# Side-chain swaps in a minibinder against a Kushneria diphosphokinase

The target was 2-amino-4-hydroxy-6-hydroxymethyldihydropteridine diphosphokinase from Kushneria.

Target sequence: MAFVLFSLGSNAHRHQRIEAALTALHDAFGELLISRVFESHPVGFDSPCNFYNLVVGASCPWPVARLNQWCKQVERDNGRDHSAPKFSSRALDIDILCVDDLTGCVDGVSLPREEIAYNAFVLRPLAESFGDYRHPGTNKSYRELWETFDVDSQTLWPVTFDWQGQRISTNAPFQTATLTPARIR

Starting binder sequence: MTEKEKLLKELIADLKKAKREVVDQLLKAPRGELTAEERAKRTKTVHGYLQQIEYAKYLLKEAREERAAQ

Backbone model:
């Protein structure tokens, strides 16, 4: 049984795709710890659509190989139209950020995920809702990593988001203290 | 595999290595070593490598499709 942090992202049918991902995670792992949902402009490829992003924590009994295969299957089940232009919208991304304190290439998965270092849409939810958790490769907390991040270079903002009749994210302004993630049993 | 495919795979590997070196700078720099501006430049560099990697992967996919069509 390992604690896993996931990054979820979508820029096409965003609410529906994020709901589907949260439902799949809940069905597979039960209790979820859920950050707020953030909206941002695309970074790293040409897309006219803004992203929703969030971080989810769950306990997982599976080996990393099985977990990775499962994430890819959920992405395929919510995949984009094959006729869409290359470098266009992404229907759903589910990325493994870390698995306990594992470091290195584990079952073909690079852990912890490098995006933590350079994408605000990954680090901000981590810092806000998992701020006291430590990055395995550096032993810095996610709050510490965020404190040195250049926030002006990557704009994002929290949004209201409901799932299964429950408000899991509000659009209240950023806070300096760690928020307790939403706990969905 | 064609020579074009081999060169593209090598290019992707080199770009990934260069990206990792910059990521390590961002994660491992001692407190105060990098200013906010220096961190922003390195983040932009990482994003530039990601764009180059994605384009190289696109070219590799096209080269494989061309070979399969022969």
């Amino acid at each position: 049984m390992a604690f896993v942090l996931f990054s979820l992202g979508s820029n096409a049918h965003r609410h529906q795709r994020i709901e589907a991902a949260l439902t799949a995670l809940h069905d597979a792992f039960g209790e979820l710890l859920i950050s707020r949902v953030f909206e941002s402009h695309p970074v790293g490829f040409d897309s006219p659509c803004n992203f929703y992003n969030l971080v989810v924590g769950a306990s997982c009994p599976w080996p990393v190989a099985r977990l990775n295969q499962w994430c890819k299957q959920v992405e395929r089940d919510n995949g984009r139209d094959h006729s869409a232009p290359k470098f266009s919208s992404r229907a759903l991304d589910i990325d493994i950020l870390c698995v306990d304190d594992l470091t290195g290439c584990v079952d073909g998965v690079s852990l912890p995920r490098e995006e933590i270092a350079y994408n605000a849409f990954v680090l901000r939810p981590l810092a806000e809702s998992f701020g006291d958790y430590r990055h395995p490769g550096t032993n810095k907390s996610y709050r510490e990593l965020w404190e040195t991040f250049d926030v002006d270079s990557q704009t994002l903002w929290p949004v209201t988001f409901d799932w299964q009749g429950q408000r899991i994210s509000t659009n209240a302004p950023f806070q300096t203290a760690t928020l307790t993630p939403a706990r969905i049993r | 595999m064609t020579e074009k495919e081999k060169l593209l795979k090598e290019l992707i590997a080199d770009l990934k290595k260069a990206k990792r070196e910059v990521v390590d700078q961002l994660l491992k720099a001692p407190r105060g070593e990098l200013t906010a501006e220096e961190r922003a430049k390195r983040t932009k560099t990482v994003h530039g490598y990601l764009q180059q990697i994605e384009y190289a992967k696109y070219l590799l996919k096209e080269a494989r499709e061309e070979r399969a069509a022969q």

All structures and effects on binding were predicted by computation, and none was measured.

Trial 1. The binding prediction for Leu26Arg, Ala29Ser and Arg39Asn was a large loss against the starting design, which remained the baseline. In the binder, Leu26 had grazed target Ala117 and Tyr118, the Ala29 backbone had hydrogen-bonded to target Lys140, and Arg39 to the backbone of target Thr148. The variant could not be placed reliably, so its contacts were unknown.

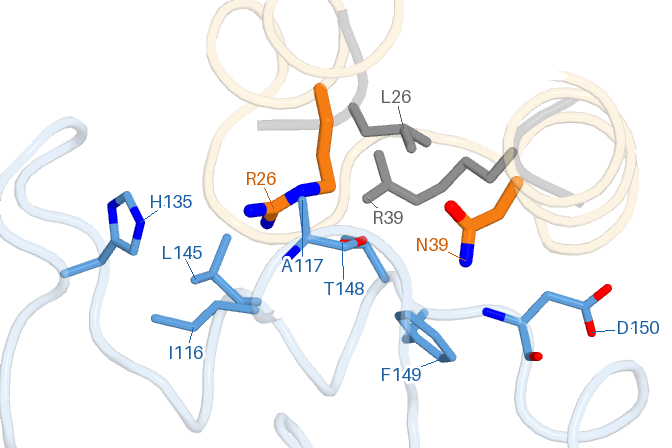
Leu26Arg and Arg39Asn overlaid on the earlier pose near target Ala117 and Thr148, with old side chains gray, new ones orange and target residues blue. Dashes in these pictures mark polar contacts in a single prediction; a bond that most other predictions lack is treated as absent in the text.

Trial 2. The predicted outcome of Leu27Arg, Arg39Tyr and Val46Ala was a large loss of binding. Leu27, on the binder's first helix, had nestled among target Ala117, His135 and Thr138, while Val46, on the second, met target Tyr118. No dependable pose emerged. Burying a charge in place of leucine may have been costly, although no swap was tested alone.

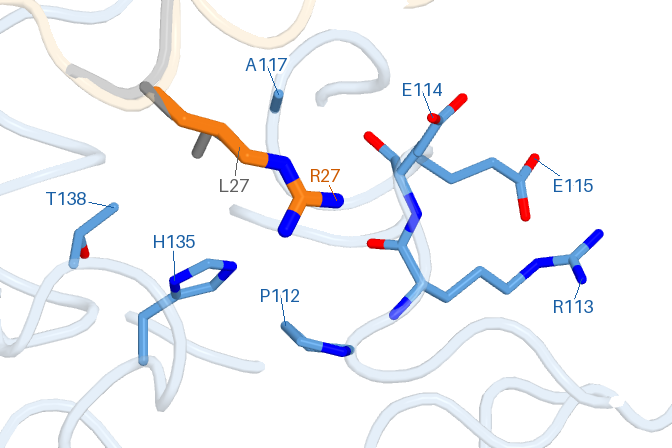
Leu27Arg overlaid on the earlier pose near target Ala117, His135 and Thr138.

Trial 3. Binding after Arg20His, Lys28Phe and Thr43Asn was predicted to improve. Binder His20 exchanged a salt bridge with target Glu114 for a hydrogen bond and packing. Phe28 lay against target Gly137 and Thr138, where lysine had made little contact. Asn43, replacing a similarly marginal threonine, packed against target Tyr118 and hydrogen-bonded to its backbone and to target Gln154. Both the flat ring and the amide plausibly helped, and all three swaps entered the baseline.

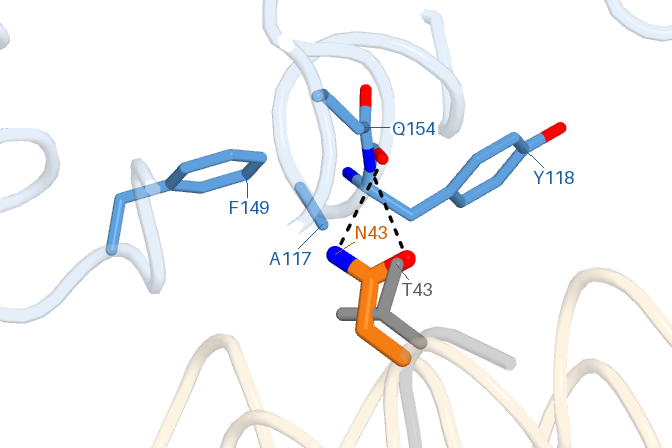
Thr43Asn beside target Tyr118 and Gln154.

Trial 4. For Arg39Trp and His47Leu, the prediction was a severe loss, with no reliable pose. Binder Arg39 had rested on target Thr148, and binder His47 had packed against target Tyr118 while hydrogen-bonding to neighbouring Asn119. Leucine's side chain cannot form that bond, and tryptophan's bulk may also have interfered.

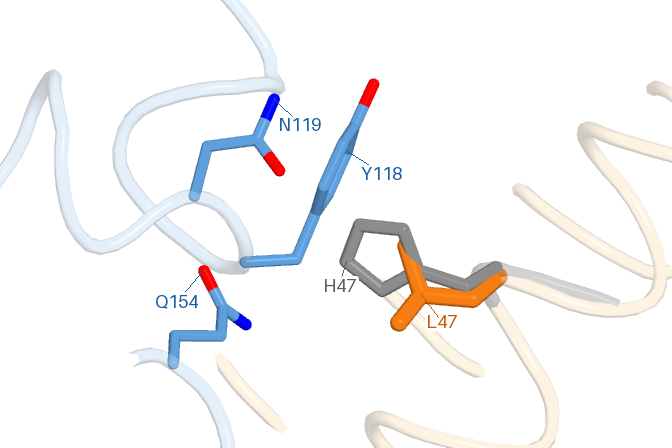
His47Leu overlaid on the earlier pose near target Tyr118 and Asn119.

Trial 5. The computed outcome of Leu27Ile and Val46Leu was a large loss of binding. Both swaps preserved hydrophobic character but altered branching, at positions that had faced target Ala117 and Tyr118 respectively. Shape may therefore have mattered, though the pose was too uncertain to show how.

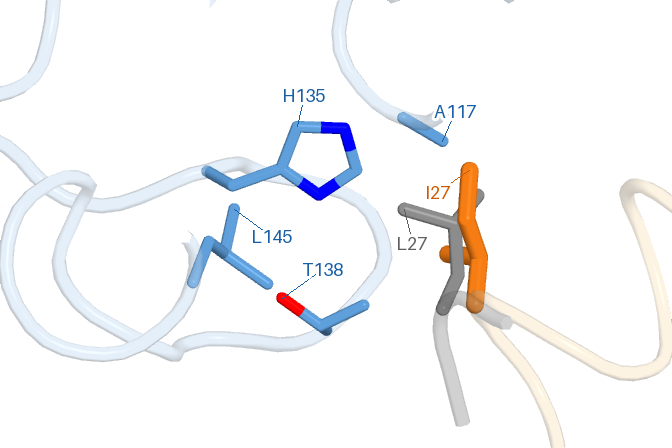
Leu27Ile among target Ala117, His135 and Thr138.

Trial 6. Binding after Arg31Lys and Asn43Asp was predicted to fall sharply, and no trustworthy placement was found. Arg31, in the binder's loop, had only brushed target Glu144, whereas Asn43 had hydrogen-bonded to target Tyr118 and Gln154. Aspartate adds a charge and lacks the amide's hydrogen-bond donor, which could have disrupted that arrangement.

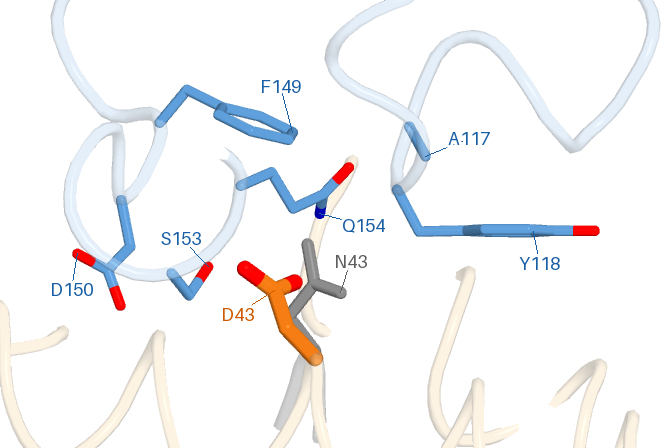
Asn43Asp near target Tyr118, Asp150 and Gln154.

Trial 7. The prediction for Ala40Gly, Val46Phe and Glu54Arg was a heavy loss. These second-helix positions had contacted target Asp150, Tyr118 and Lys86 respectively. Glycine might have loosened the helix, or phenylalanine crowded the interface, but without a credible pose the cause remained open.

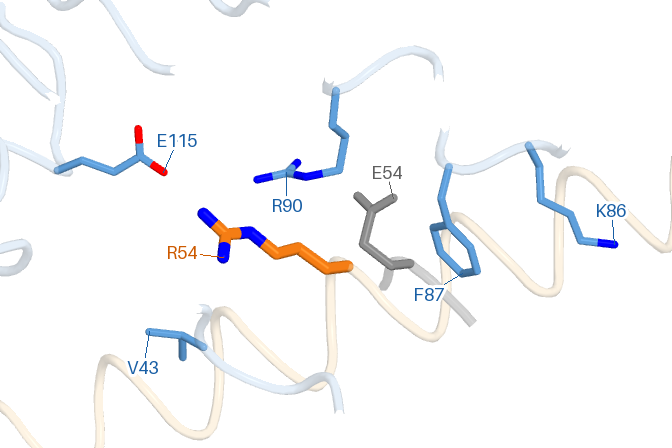
Glu54Arg near target Lys86, Phe87 and Arg90.

Trial 8. The modelled outcome of Phe28Lys, Arg39Asn and His47Lys was a large loss of binding, again without a reliable complex. The swaps removed rings that had lain against target Gly137, Thr138 and Tyr118, and shortened the side chain that reached target Thr148. Lost packing was one possible explanation.

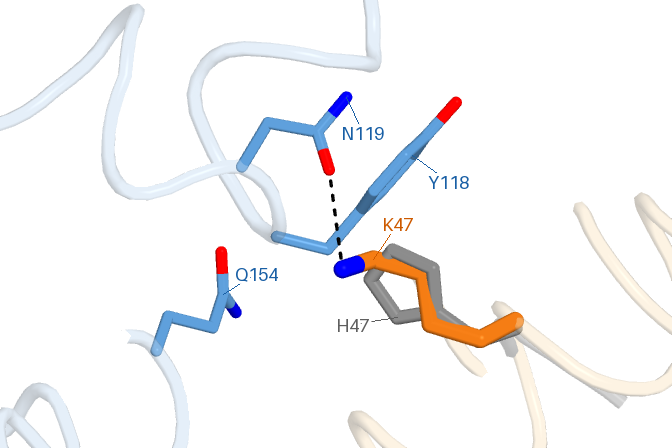
His47Lys beside target Tyr118, Asn119 and Gln154.

Trial 9. Binding after Leu27Asp and Phe28His was predicted to be greatly reduced. The original hydrophobic pair had covered target Ala117, His135, Gly137 and Thr138. More polar replacements probably suited this patch poorly, although their contacts could not be established.

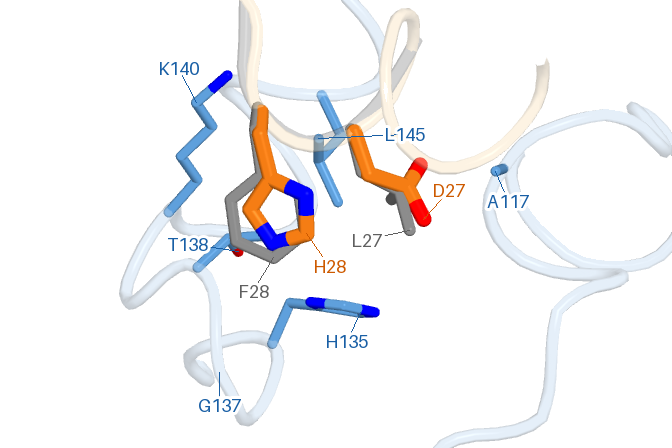
Leu27Asp and Phe28His overlaid on the earlier pose near target His135, Gly137 and Thr138.

Trial 10. For Phe28Lys, Val46Ile and His47Arg, the binding prediction was a loss. Binder Lys28 only skimmed the target, while Ile46 still met target Tyr118. Binder Arg47 hydrogen-bonded to target Asn119, Gln154 and the Tyr118 backbone but lacked histidine's packing. Elsewhere in the binder, Leu27 gained contact with target Leu145, Ala40 left target Asp150, and Asn43 lost its bond to target Gln154. The new contacts apparently did not compensate.

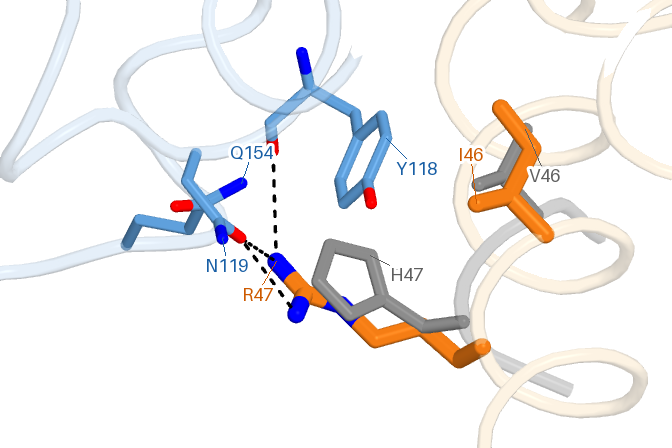
His47Arg and Val46Ile around target Tyr118, Asn119 and Gln154.

Trial 11. The predicted outcome of Ala36Leu and Glu54Lys was no real change in binding. Binder Ala36 had scarcely reached target Asp150, whereas leucine rested on target Thr148. Position 54 traded packing against target Lys86 for a salt bridge with target Asp46. These contacts brought no evident net benefit, and neither swap was kept.

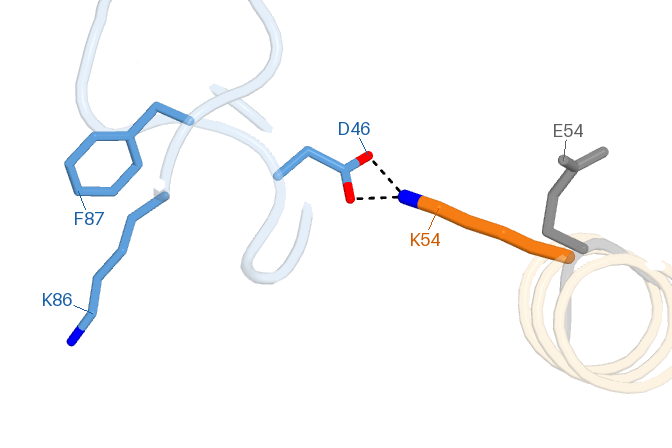
Glu54Lys with target Asp46, Lys86 and Phe87.

Trial 12. Binding after Phe28Leu and Ala29Thr was predicted to decline. Binder Leu28 reached target Thr138 but no longer Gly137, and Thr29 lost the loop's backbone hydrogen bond to target Lys140. New packing elsewhere, against target Leu145 and Thr148, seemingly failed to offset these losses.

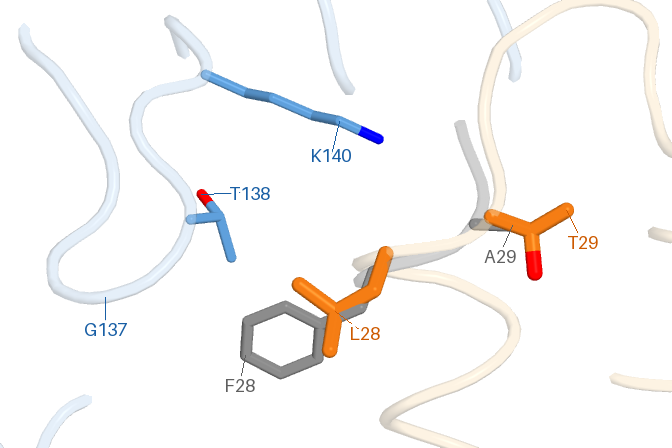
Phe28Leu and Ala29Thr beside target Gly137, Thr138 and Lys140.

Trial 13. The binding prediction for His20Arg and Lys61Tyr was a gain. Binder Arg20 recovered its salbridge-forming charge, pairing with target Glu114 while retaining packing there. On the second helix, Tyr61 leaned on target Ser83, which lysine had hardly reached. Either the restored salt bridge or the aromatic surface could have been responsible, and both swaps joined the baseline.

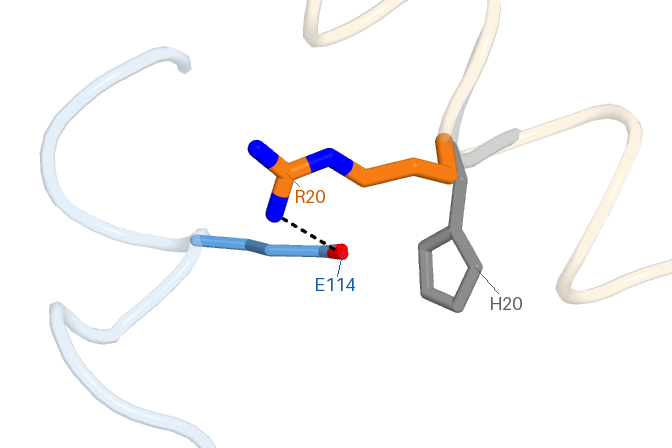
His20Arg beside target Glu114.

Trial 14. The computed outcome of Val46Ile and Gln51Pro was a gain in binding, and both were carried forward. Binder Ile46 packed against target Tyr118 as valine had. Binder Gln51 had grazed target Gly44, and proline made no lasting contact. The contacts did not explain the gain, which was notable because proline usually strains a helix.

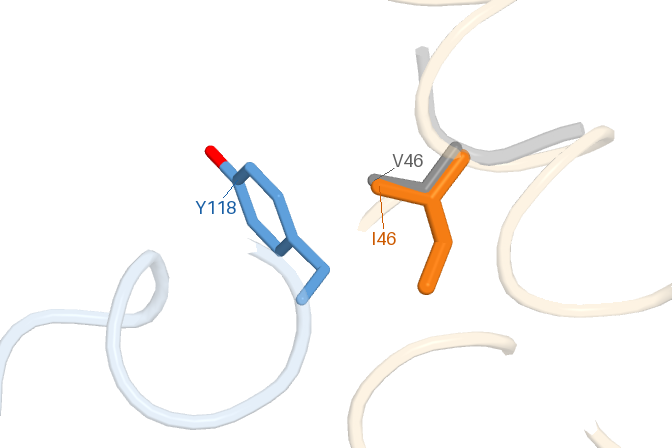
Val46Ile against target Tyr118.

Trial 15. Binding after Leu27Arg and Ile46Val was predicted to drop steeply, leaving no dependable pose. Valine had been accommodated against target Tyr118 in earlier baselines. As in trial 2, arginine may have fitted poorly among target Ala117, His135 and Thr138, though its effect was not isolated.

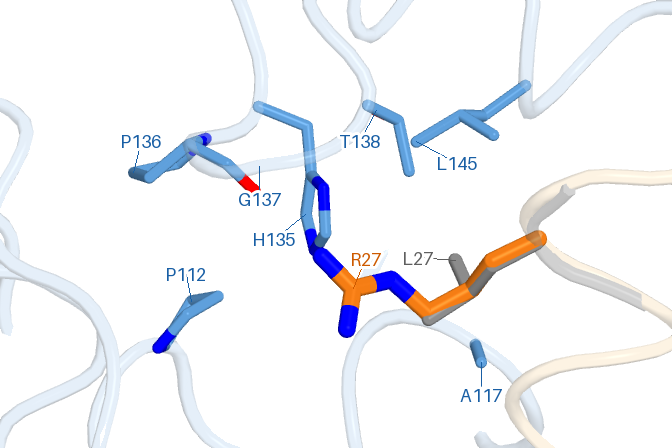
Leu27Arg overlaid on the earlier pose near target Ala117, His135 and Leu145.

Trial 16. For Leu27Phe, Phe28Asn and Tyr61His, the prediction was a large loss. Binder Phe27 extended leucine's packing to target Ile116 and Leu145 but lost the backbone hydrogen bond to target Lys140. Positions 28 and 61 ceased to make steady contact, giving up target Gly137, Thr138 and Pro85, the last being tyrosine's partner in this baseline. Broader packing at one site appeared insufficient.

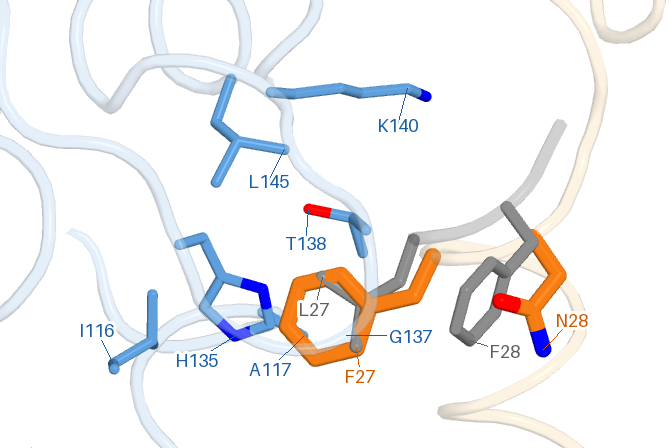
Leu27Phe and Phe28Asn near target Ile116, His135, Thr138 and Leu145.

Trial 17. The modelled outcome of Leu27His, Phe28His and Asn43Ser was a large loss of binding. The binder adopted a different pose, with its His27 and Ser43 hydrogen-bonded to target Glu147, His27 also against target Thr148, and His28 disengaged. This suggested that the replaced residues had together helped to position it.

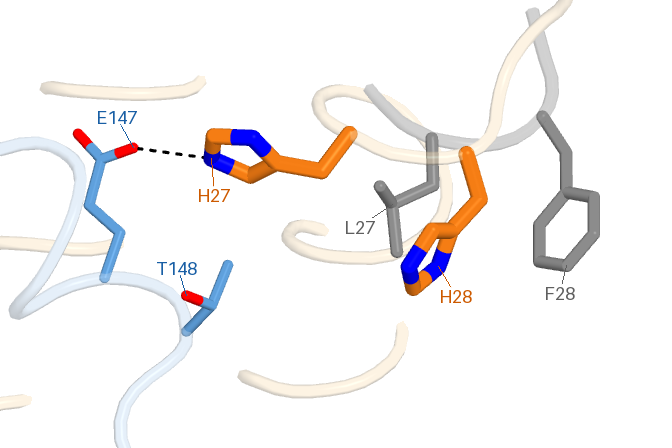
Leu27His and Phe28His near target Glu147 and Thr148, with the old binder overlaid on the new pose.

Trial 18. Binding after Val23Phe and Phe28Ile was predicted to be much weaker. Binder Phe23 added target Ala117 to valine's contacts with target Glu114 and Tyr118, but Ile28 held no steady contact. Although binder Leu26 and Arg39 gained interactions, Arg20 lost packing against target Glu114, and Leu27 lost its contacts with target His135 and Lys140. The larger ring may have displaced the first helix.

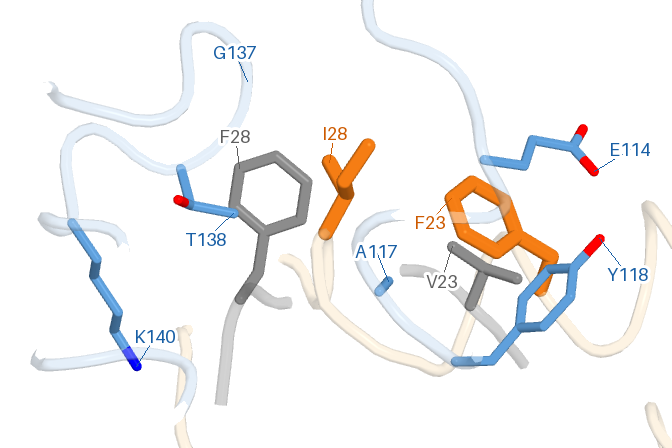
Val23Phe and Phe28Ile near target Glu114, Tyr118 and Thr138.

The best design came from trial 14 and was predicted to bind far better than the start, with a confidently modelled interface. It carried Lys28Phe, Thr43Asn, Val46Ile, Gln51Pro and Lys61Tyr, with Arg20 restored.

Final sequence: MTEKEKLLKELIADLKKAKREVVDQLLFAPRGELTAEERAKRNKTIHGYLPQIEYAKYLLYEAREERAAQ

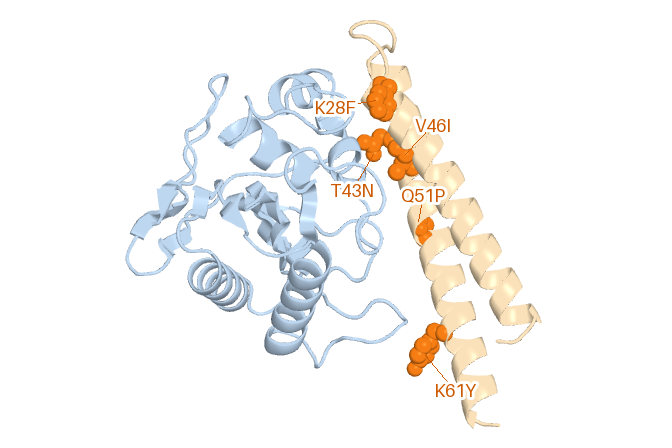
The final complex, with the target pale blue, the binder pale orange and side chains that differ from the start as orange spheres.

On the binder's first helix, the predictions favored positive Lys19 and Arg20 opposite target Glu114, a compact Val23, and hydrophobic Leu27 and aromatic Phe28 over target Ala117, His135, Gly137 and Thr138. The binder backbone at positions 27 and 29 hydrogen-bonded to target Lys140. On the second helix, they favored surrounding target Tyr118 with aliphatic Ile46 and Leu50 and with Asn43 and His47, which combined packing with hydrogen bonds. Further support appeared to come from binder Arg31, Arg39 and Ala40 at target Glu147, Thr148 and Asp150, and from binder Glu54, Tyr58 and Tyr61 at target Phe87 and Pro85.

The predictions disfavored every variant that replaced binder Leu27, Phe28, Arg39, Asn43 or His47, even conservatively, or put phenylalanine at position 23 or 46. Because swaps always came in groups, these preferences were inferred, but they consistently favored preserving the central contacts over trading them for new ones.